The target was a DUF19 domain-containing protein from an unclassified Halobacteriovorax, and the sequence used may represent a single domain of it. The binding site lay in the largely helical region at its C-terminal end, and the starting binder was a 94-residue minibinder.

Target sequence: MKILSLLTILFTLNATAGCLEDQTNCDYEFQGCVNFAIQMPYEKDISSMLYRCQEKYLTVITYEQCMSVAEEMIFMRDKNKARAICGTQFGGAFNFDQCLAHAEAQAYTEDITRLGLECFEKQKETITLAQCSQVAALMHFIKDKNYINRYCFEKHF

Starting binder sequence: MSKKEKATERINNMIREIVAEMKANQDAGQEDIDSYADRVQEILDYAEEQGTPDEQLAANLAVLLEAISELGKANGIDTPNDPKFIALDEAIAN

In silico complex, binder last:
């Protein structure tokens, strides 16, 4: 009776406690959610479930796990939205290199440009010449390169 | 420090010297403007000799040459049609 009662308590705790409550095996539950989502028969249901996987585990997964959801999305609009969710969640802790890496990970030139310029604006007060070169190289349009290069010249020369 | 890093530091110091002199000489004459342009050419020649020209140097020299031209313009000096400035613009663009 006591051994069965202990096993019942352990089974009850496991059955009612997800990884979000005890913060164990969240990698496993997240991957299970993603694997289930990508096997759904309709593309809109795949997208909807992937957003729910991302939303449910957002606070307990890594940036890389978050971005892997975008890789699984079928439509470019959903990829972009999933990446933006990851940027919002993790971007406050980005250093300059991580900020630029996230900007470079975008599919559209306008998103790369916008996010790269945000990285630049955040770093401006302490930006080095090497960092100036990195963000200027990320820009696709001459006007954005010129904006960065003129600011960096004034700051360093 | 590597040879390339030393060359880059020397180039940056040459740029800083020109900028400092321009800030101290807002009443620049033709001979001053010519001297600043000649020193931009010297930087390009040095960078080529050291095997160090890169996109950032070209960007920095383009901004510097623009600043020299604006100083000339403020003092009534015609730099846009000056063959020296035209040649420098071409060299920096490449």
């Amino acid at each position: 009776m006591k051994i069965l009662s202990l096993l019942t308590i352990l089974f009850t705790l496991n059955a009612t406690a997800g990884c979000l409550e005890d913060q164990t095996n969240c990698d496993y539950e997240f991957q299970g959610c993603v694997n289930f989502a990508i096997q759904m028969p309709y593309e809109k249901d795949i997208s909807s479930m992937l957003y729910r996987c991302q939303e449910k585990y957002l606070t307990v997964i890594t940036y890389e796990q978050c971005m892997s959801v975008a890789e699984e999305m079928i439509f470019m609009r959903d990829k972009n939205k999933a990446r933006a969710i990851c940027g919002t969640q993790f971007g406050g802790a980005f250093n300059f290199d991580q900020c630029l890496a996230h900007a470079e990970a975008q599919a559209y030139t306008e998103d790369i440009t916008r996010l790269g310029l945000e990285c630049f604006e955040k770093q401006k007060e302490t930006i080095t010449l090497a960092q100036c070169s990195q963000v200027a190289a990320l820009m696709h349009f001459i006007k954005d390169k010129n904006y960065i290069n003129r600011y960096c010249f004034e700051k360093h020369f | 420090m590597s040879k390339k890093e030393k060359a880059t530091e020397r180039i940056n110091n040459m740029i800083r010297e020109i900028v400092a002199e321009m800030k101290a000489n807002q009443d620049a004459g033709q001979e001053d403007i010519d001297s600043y342009a000649d020193r931009v050419q010297e930087i390009l020649d040095y960078a080529e000799e050291q095997g160090t020209p890169d996109e950032q140097l070209a960007a920095n020299l383009a901004v510097l040459l623009e600043a020299i031209s604006e100083l000339g313009k403020a003092n009534g000096i015609d730099t846009p049609n000056d063959p020296k400035f035209i040649a420098l613009d071409e060299a920096i663009a490449n």

All structures and all judgments about binding were computed, not measured. Each mutant was compared with its parent, the best design up to that point.

In the starting model, N12, I15, R16 and V19 of binder helix 1 lay against target F157. I15 and V19 also reached target F153, and R16 hydrogen-bonded to the backbone of target H156. From binder helix 3, Q56 met target S133, A59 met target N149, N60 met F157, and V63 and L64 rested on F153, while E66 formed a salt bridge with target R150.

The first mutant combined A67K and A74K in helix 3 and was predicted to strengthen binding. Neither alanine had made a stable contact with the target. K67 lay against target F153 and formed a salt bridge with target E154, an arrangement suited to lysine's hydrocarbon stem and charged tip, whereas K74 stayed off the interface. K67 was thus the likelier source of the gain, although the changes were not tested separately. Both were carried forward.

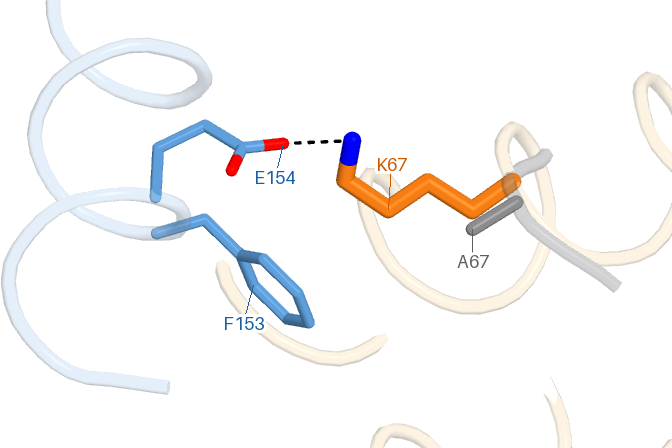
A67K beside target F153 and E154, with the old side chain in gray, the new one in orange and target residues in blue. The close-ups each come from a single predicted structure, whose polar contacts are dashed; the text follows the consensus of the predictions, so the two can differ.

Together, N60D and L64Q in helix 3 were strongly disfavored by the calculation. In the parent, N60 contacted target F157 and L64 contacted target F153, but the mutant could not be placed reliably on the target. A new charge and a polar amide may have been poor partners for these aromatic rings, though neither change could be blamed individually.

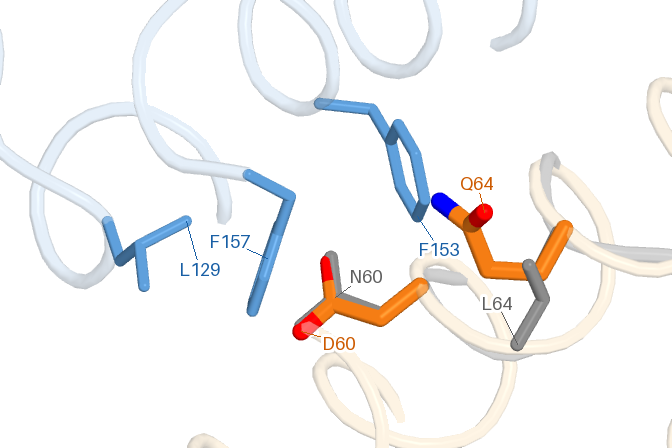
N60D and L64Q laid onto the parent's pose, with target L129, F153 and F157.

V63G, also in helix 3, ranked far worse. The valine had nestled against target N149, R150 and F153, and without it no dependable binding mode emerged. Glycine probably left a gap in this packing, and its flexibility may also have loosened the helix.

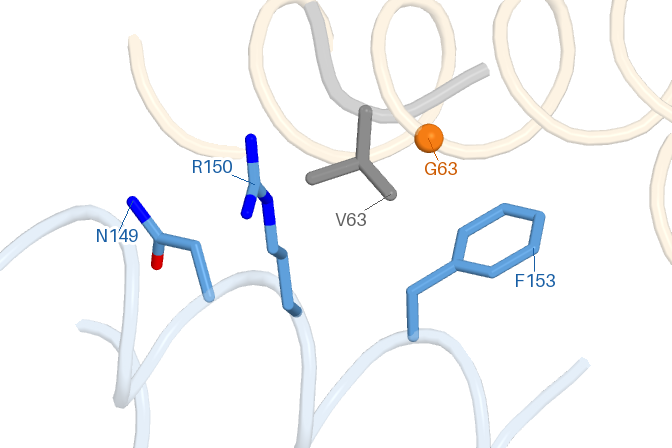
V63G with target N149, R150 and F153.

S69R left predicted binding essentially unchanged and was not kept. Neither serine nor arginine made a lasting target contact from this helix 3 position, so the added charge had no evident partner across the interface.

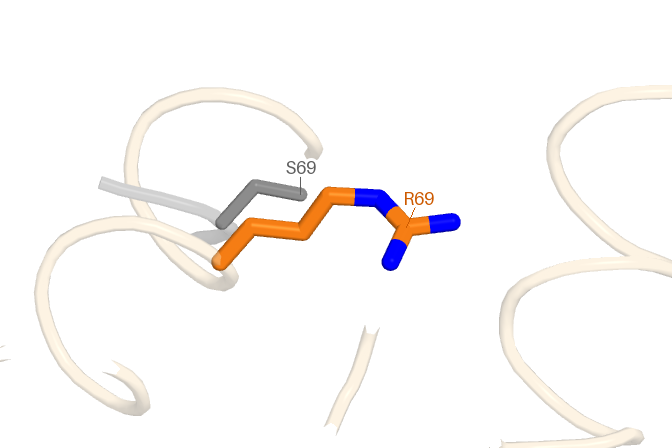
S69R, with no target residue near enough to be drawn.

The helix 3 mutant carrying Q56Y and L64I was expected to be a much weaker binder. Q56 had rested on target S133 and L64 on target F153, but the new complex was too uncertain to assign contacts. Tyrosine adds a rigid ring, and isoleucine branches closer to the backbone than leucine, so either could have disturbed the fit. Like the earlier L64Q, this leucine replacement came with a second change, leaving its own effect unresolved.

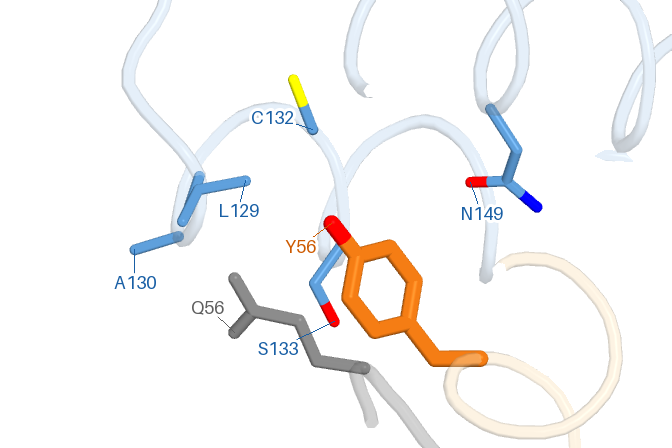
Q56Y with target L129, A130, C132, S133 and N149.

In helix 1, I15K was predicted to weaken binding greatly. Isoleucine had spanned target F153 and F157, and the lysine mutant had no well-defined position on the target. The likely cost was replacing a branched hydrophobic group with a charge that would be hard to hydrate against the rings.

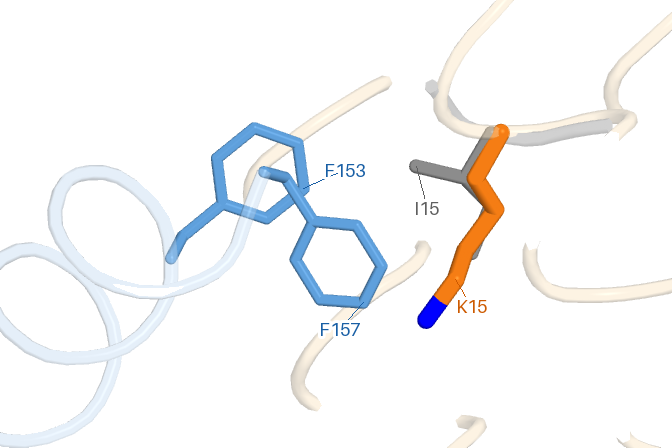
I15K superimposed on the parent's pose, with target F153 and F157.

V63S was expected to reduce affinity, though less severely than glycine at the same position. Serine still touched target F153 but lost valine's contacts with target N149 and R150. A small polar side chain apparently filled this space inadequately.

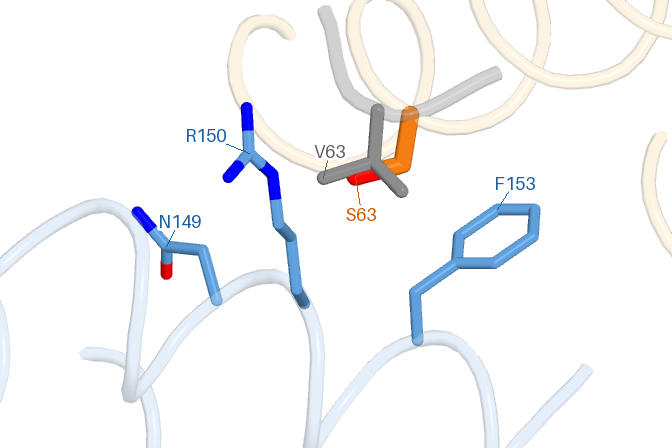
V63S with target N149, R150 and F153.

The calculation was indifferent to N12V in helix 1. Valine preserved the asparagine's contact with target F157 and also reached target L129. The added nonpolar contact brought no predicted benefit, for reasons the contacts did not reveal, and N12 was retained.

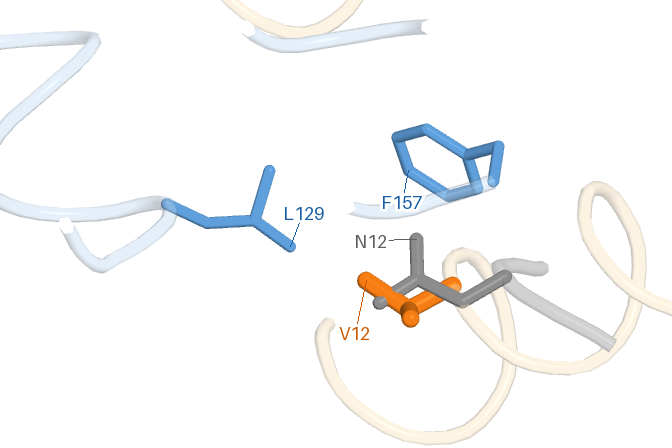
N12V with target L129 and F157.

V63W ranked far below the parent. Where valine had fitted against target N149, R150 and F153, tryptophan gave no trustworthy model of the complex. Its fused rings may have been too large or awkwardly shaped for the space, suggesting that hydrophobicity alone was insufficient.

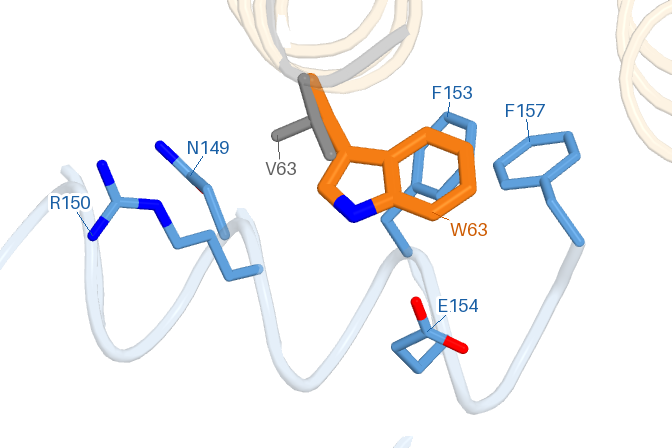
V63W laid onto the parent's pose, with target N149, R150, F153, E154 and F157.

V63I was favored by the calculation and became the new parent. Isoleucine kept valine's contacts with target N149, R150 and F153, and binder N60 now touched F153 as well. With the same branching as valine and one more carbon, isoleucine plausibly filled the space more snugly.

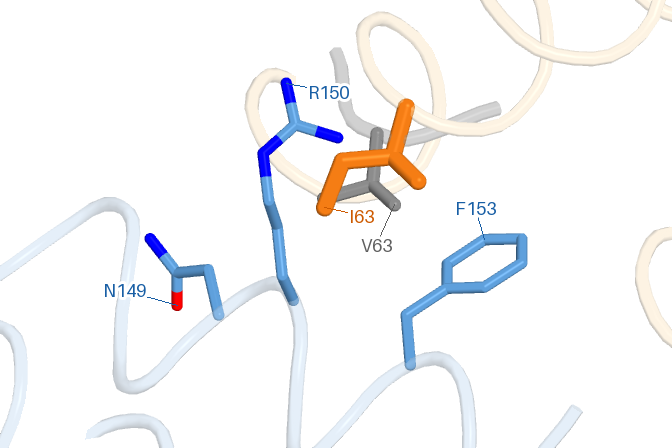
V63I with target N149, R150 and F153.

E66A in helix 3 ranked about level with this parent and was not adopted. The salt bridge to target R150 disappeared, and alanine made no persistent contact in its place. The ion pair therefore seemed to contribute little, as is common where water competes for both charges.

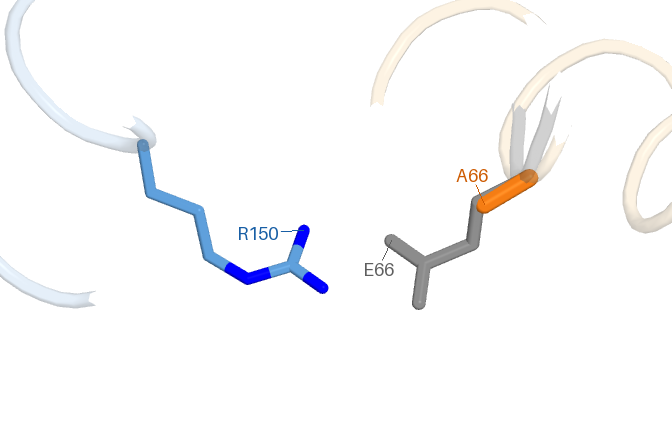
E66A with target R150.

K67L made no appreciable difference to predicted affinity. Leucine lost the salt bridge to target E154 but still lay against target F153. Covering the ring may therefore have mattered more than pairing the charges, or better nonpolar packing may have offset the lost bridge. The parent kept K67.

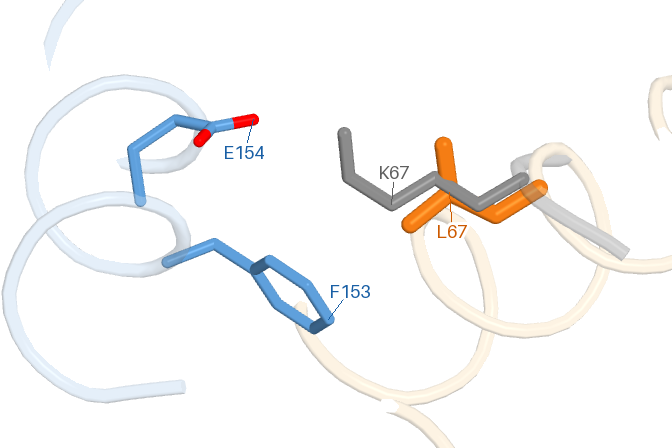
K67L with target F153 and E154.

The charge reversal R16E in helix 1 was expected to bind about as well as the parent. Arginine's hydrogen bond to the backbone of target H156 was lost, and its packing against target F157 dwindled to a glancing contact. These interactions appeared dispensable, but with nothing gained, R16 remained.

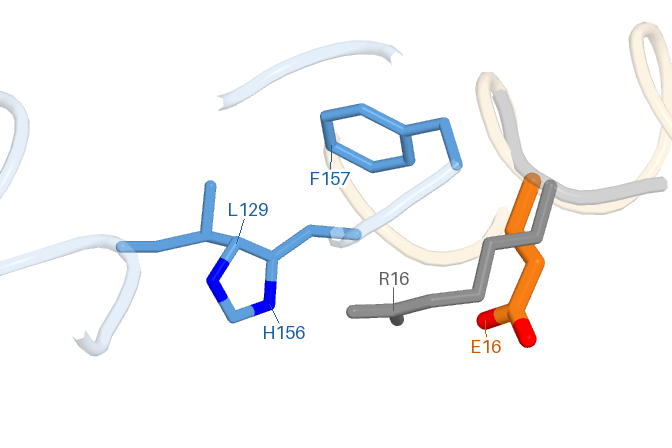
R16E with target L129, H156 and F157.

N60F in helix 3 was expected to enhance affinity and was carried forward. Asparagine had touched target F153 and F157, and phenylalanine kept those contacts while extending to target L129, N149 and C152. Binder Q56 also gained a hydrogen bond to the backbone of target L129. The improvement probably came from exchanging a small polar amide for a ring able to cover this largely hydrophobic patch.

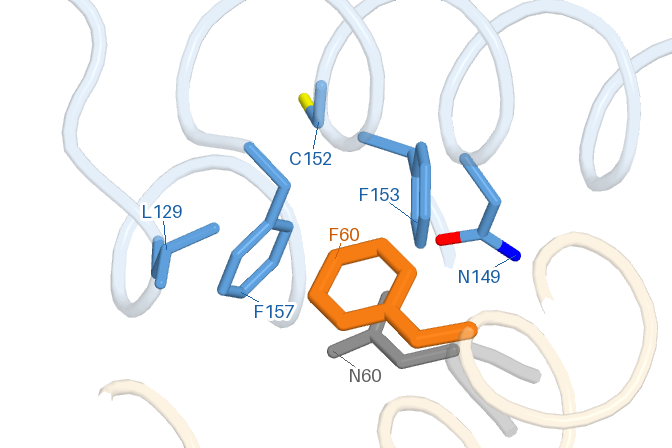
N60F with target L129, N149, C152, F153 and F157.

On the new parent, E66L was neither favored nor disfavored, and it was set aside. Leucine gave up the salt bridge to target R150 and, like alanine, found no stable contact. Extra hydrophobic surface seemed to be of no use without something to pack against.

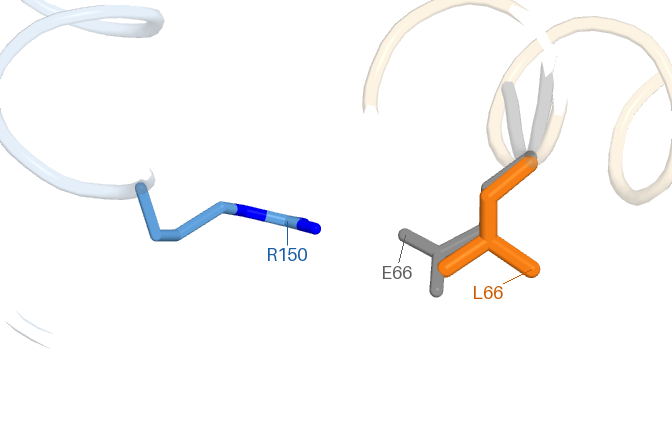
E66L with target R150.

I63Y ranked about the same as the parent, so I63 was kept. In this background isoleucine contacted target R150 and F153. Tyrosine maintained both contacts and also lay against target E154, to which it hydrogen-bonded. The position could thus accept an aromatic ring, perhaps because the hydrogen bond offset the cost of fitting it in. Tyrosine is smaller than tryptophan, but it was also tested with F60 present, so size alone could not be assumed to explain their different outcomes.

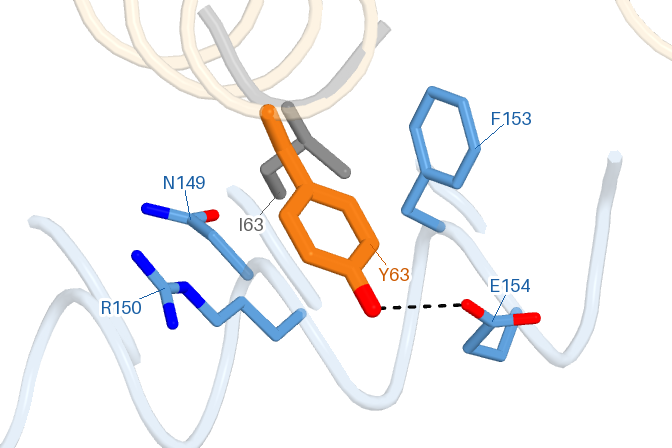
I63Y with target N149, R150, F153 and E154.

E66Y had no clear effect on predicted binding and was not retained. Once more the salt bridge to target R150 was lost with no consistent contact to replace it. Small, aliphatic and aromatic residues had all been tolerated here, supporting a minor role for the position.

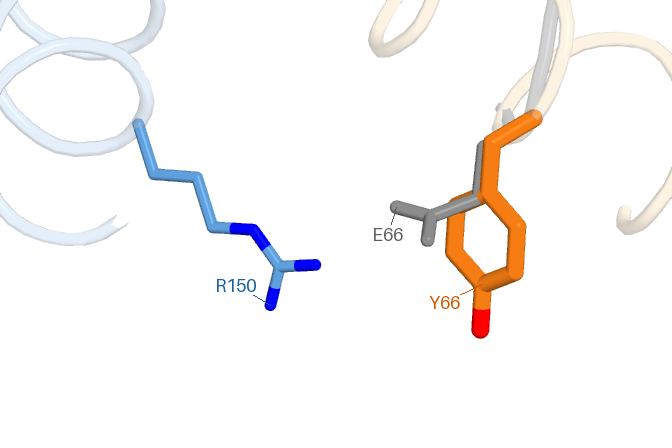
E66Y with target R150.

The best design overall was the N60F mutant, which also carried V63I, A67K and A74K. It ranked far better than the starting binder, and its interface was predicted with confidence. The model also contained a salt bridge between binder E55 and target K145, which had not been a feature of the starting interface.

Final binder sequence: MSKKEKATERINNMIREIVAEMKANQDAGQEDIDSYADRVQEILDYAEEQGTPDEQLAAFLAILLEKISELGKKNGIDTPNDPKFIALDEAIAN

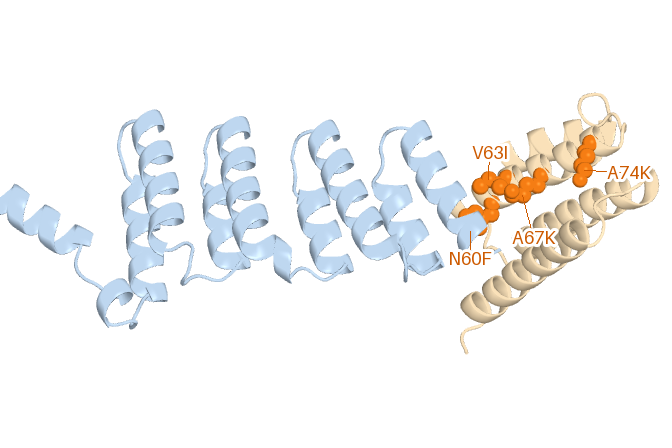
The whole final complex, with the target in pale blue, the binder in pale orange and the side chains changed by N60F, V63I, A67K and A74K as orange spheres.

Taken together, the predictions favored a binder that surrounded target F153 and F157 with well-fitted nonpolar side chains from helices 1 and 3. The clearest preferences were for phenylalanine at binder position 60, reaching toward target L129 and C152, and isoleucine at position 63, where tyrosine was an equal alternative alongside F60. Hydrophobic I15 was strongly preferred to lysine, and position 67 was served equally by lysine or leucine, both long enough to reach F153. Binder V19 and L64 completed the nonpolar surface, although V19 was never varied and L64 was changed only in double mutants.

The calculation disfavored glycine, serine and tryptophan at position 63, a positive charge at position 15, and the pairs N60D with L64Q and Q56Y with L64I. By contrast, the polar interactions of binder R16, E66 and K67 could each be given up at little predicted cost. For this target, the predictions put close hydrophobic packing around the two phenylalanines ahead of the salt bridges and hydrogen bonds beside them.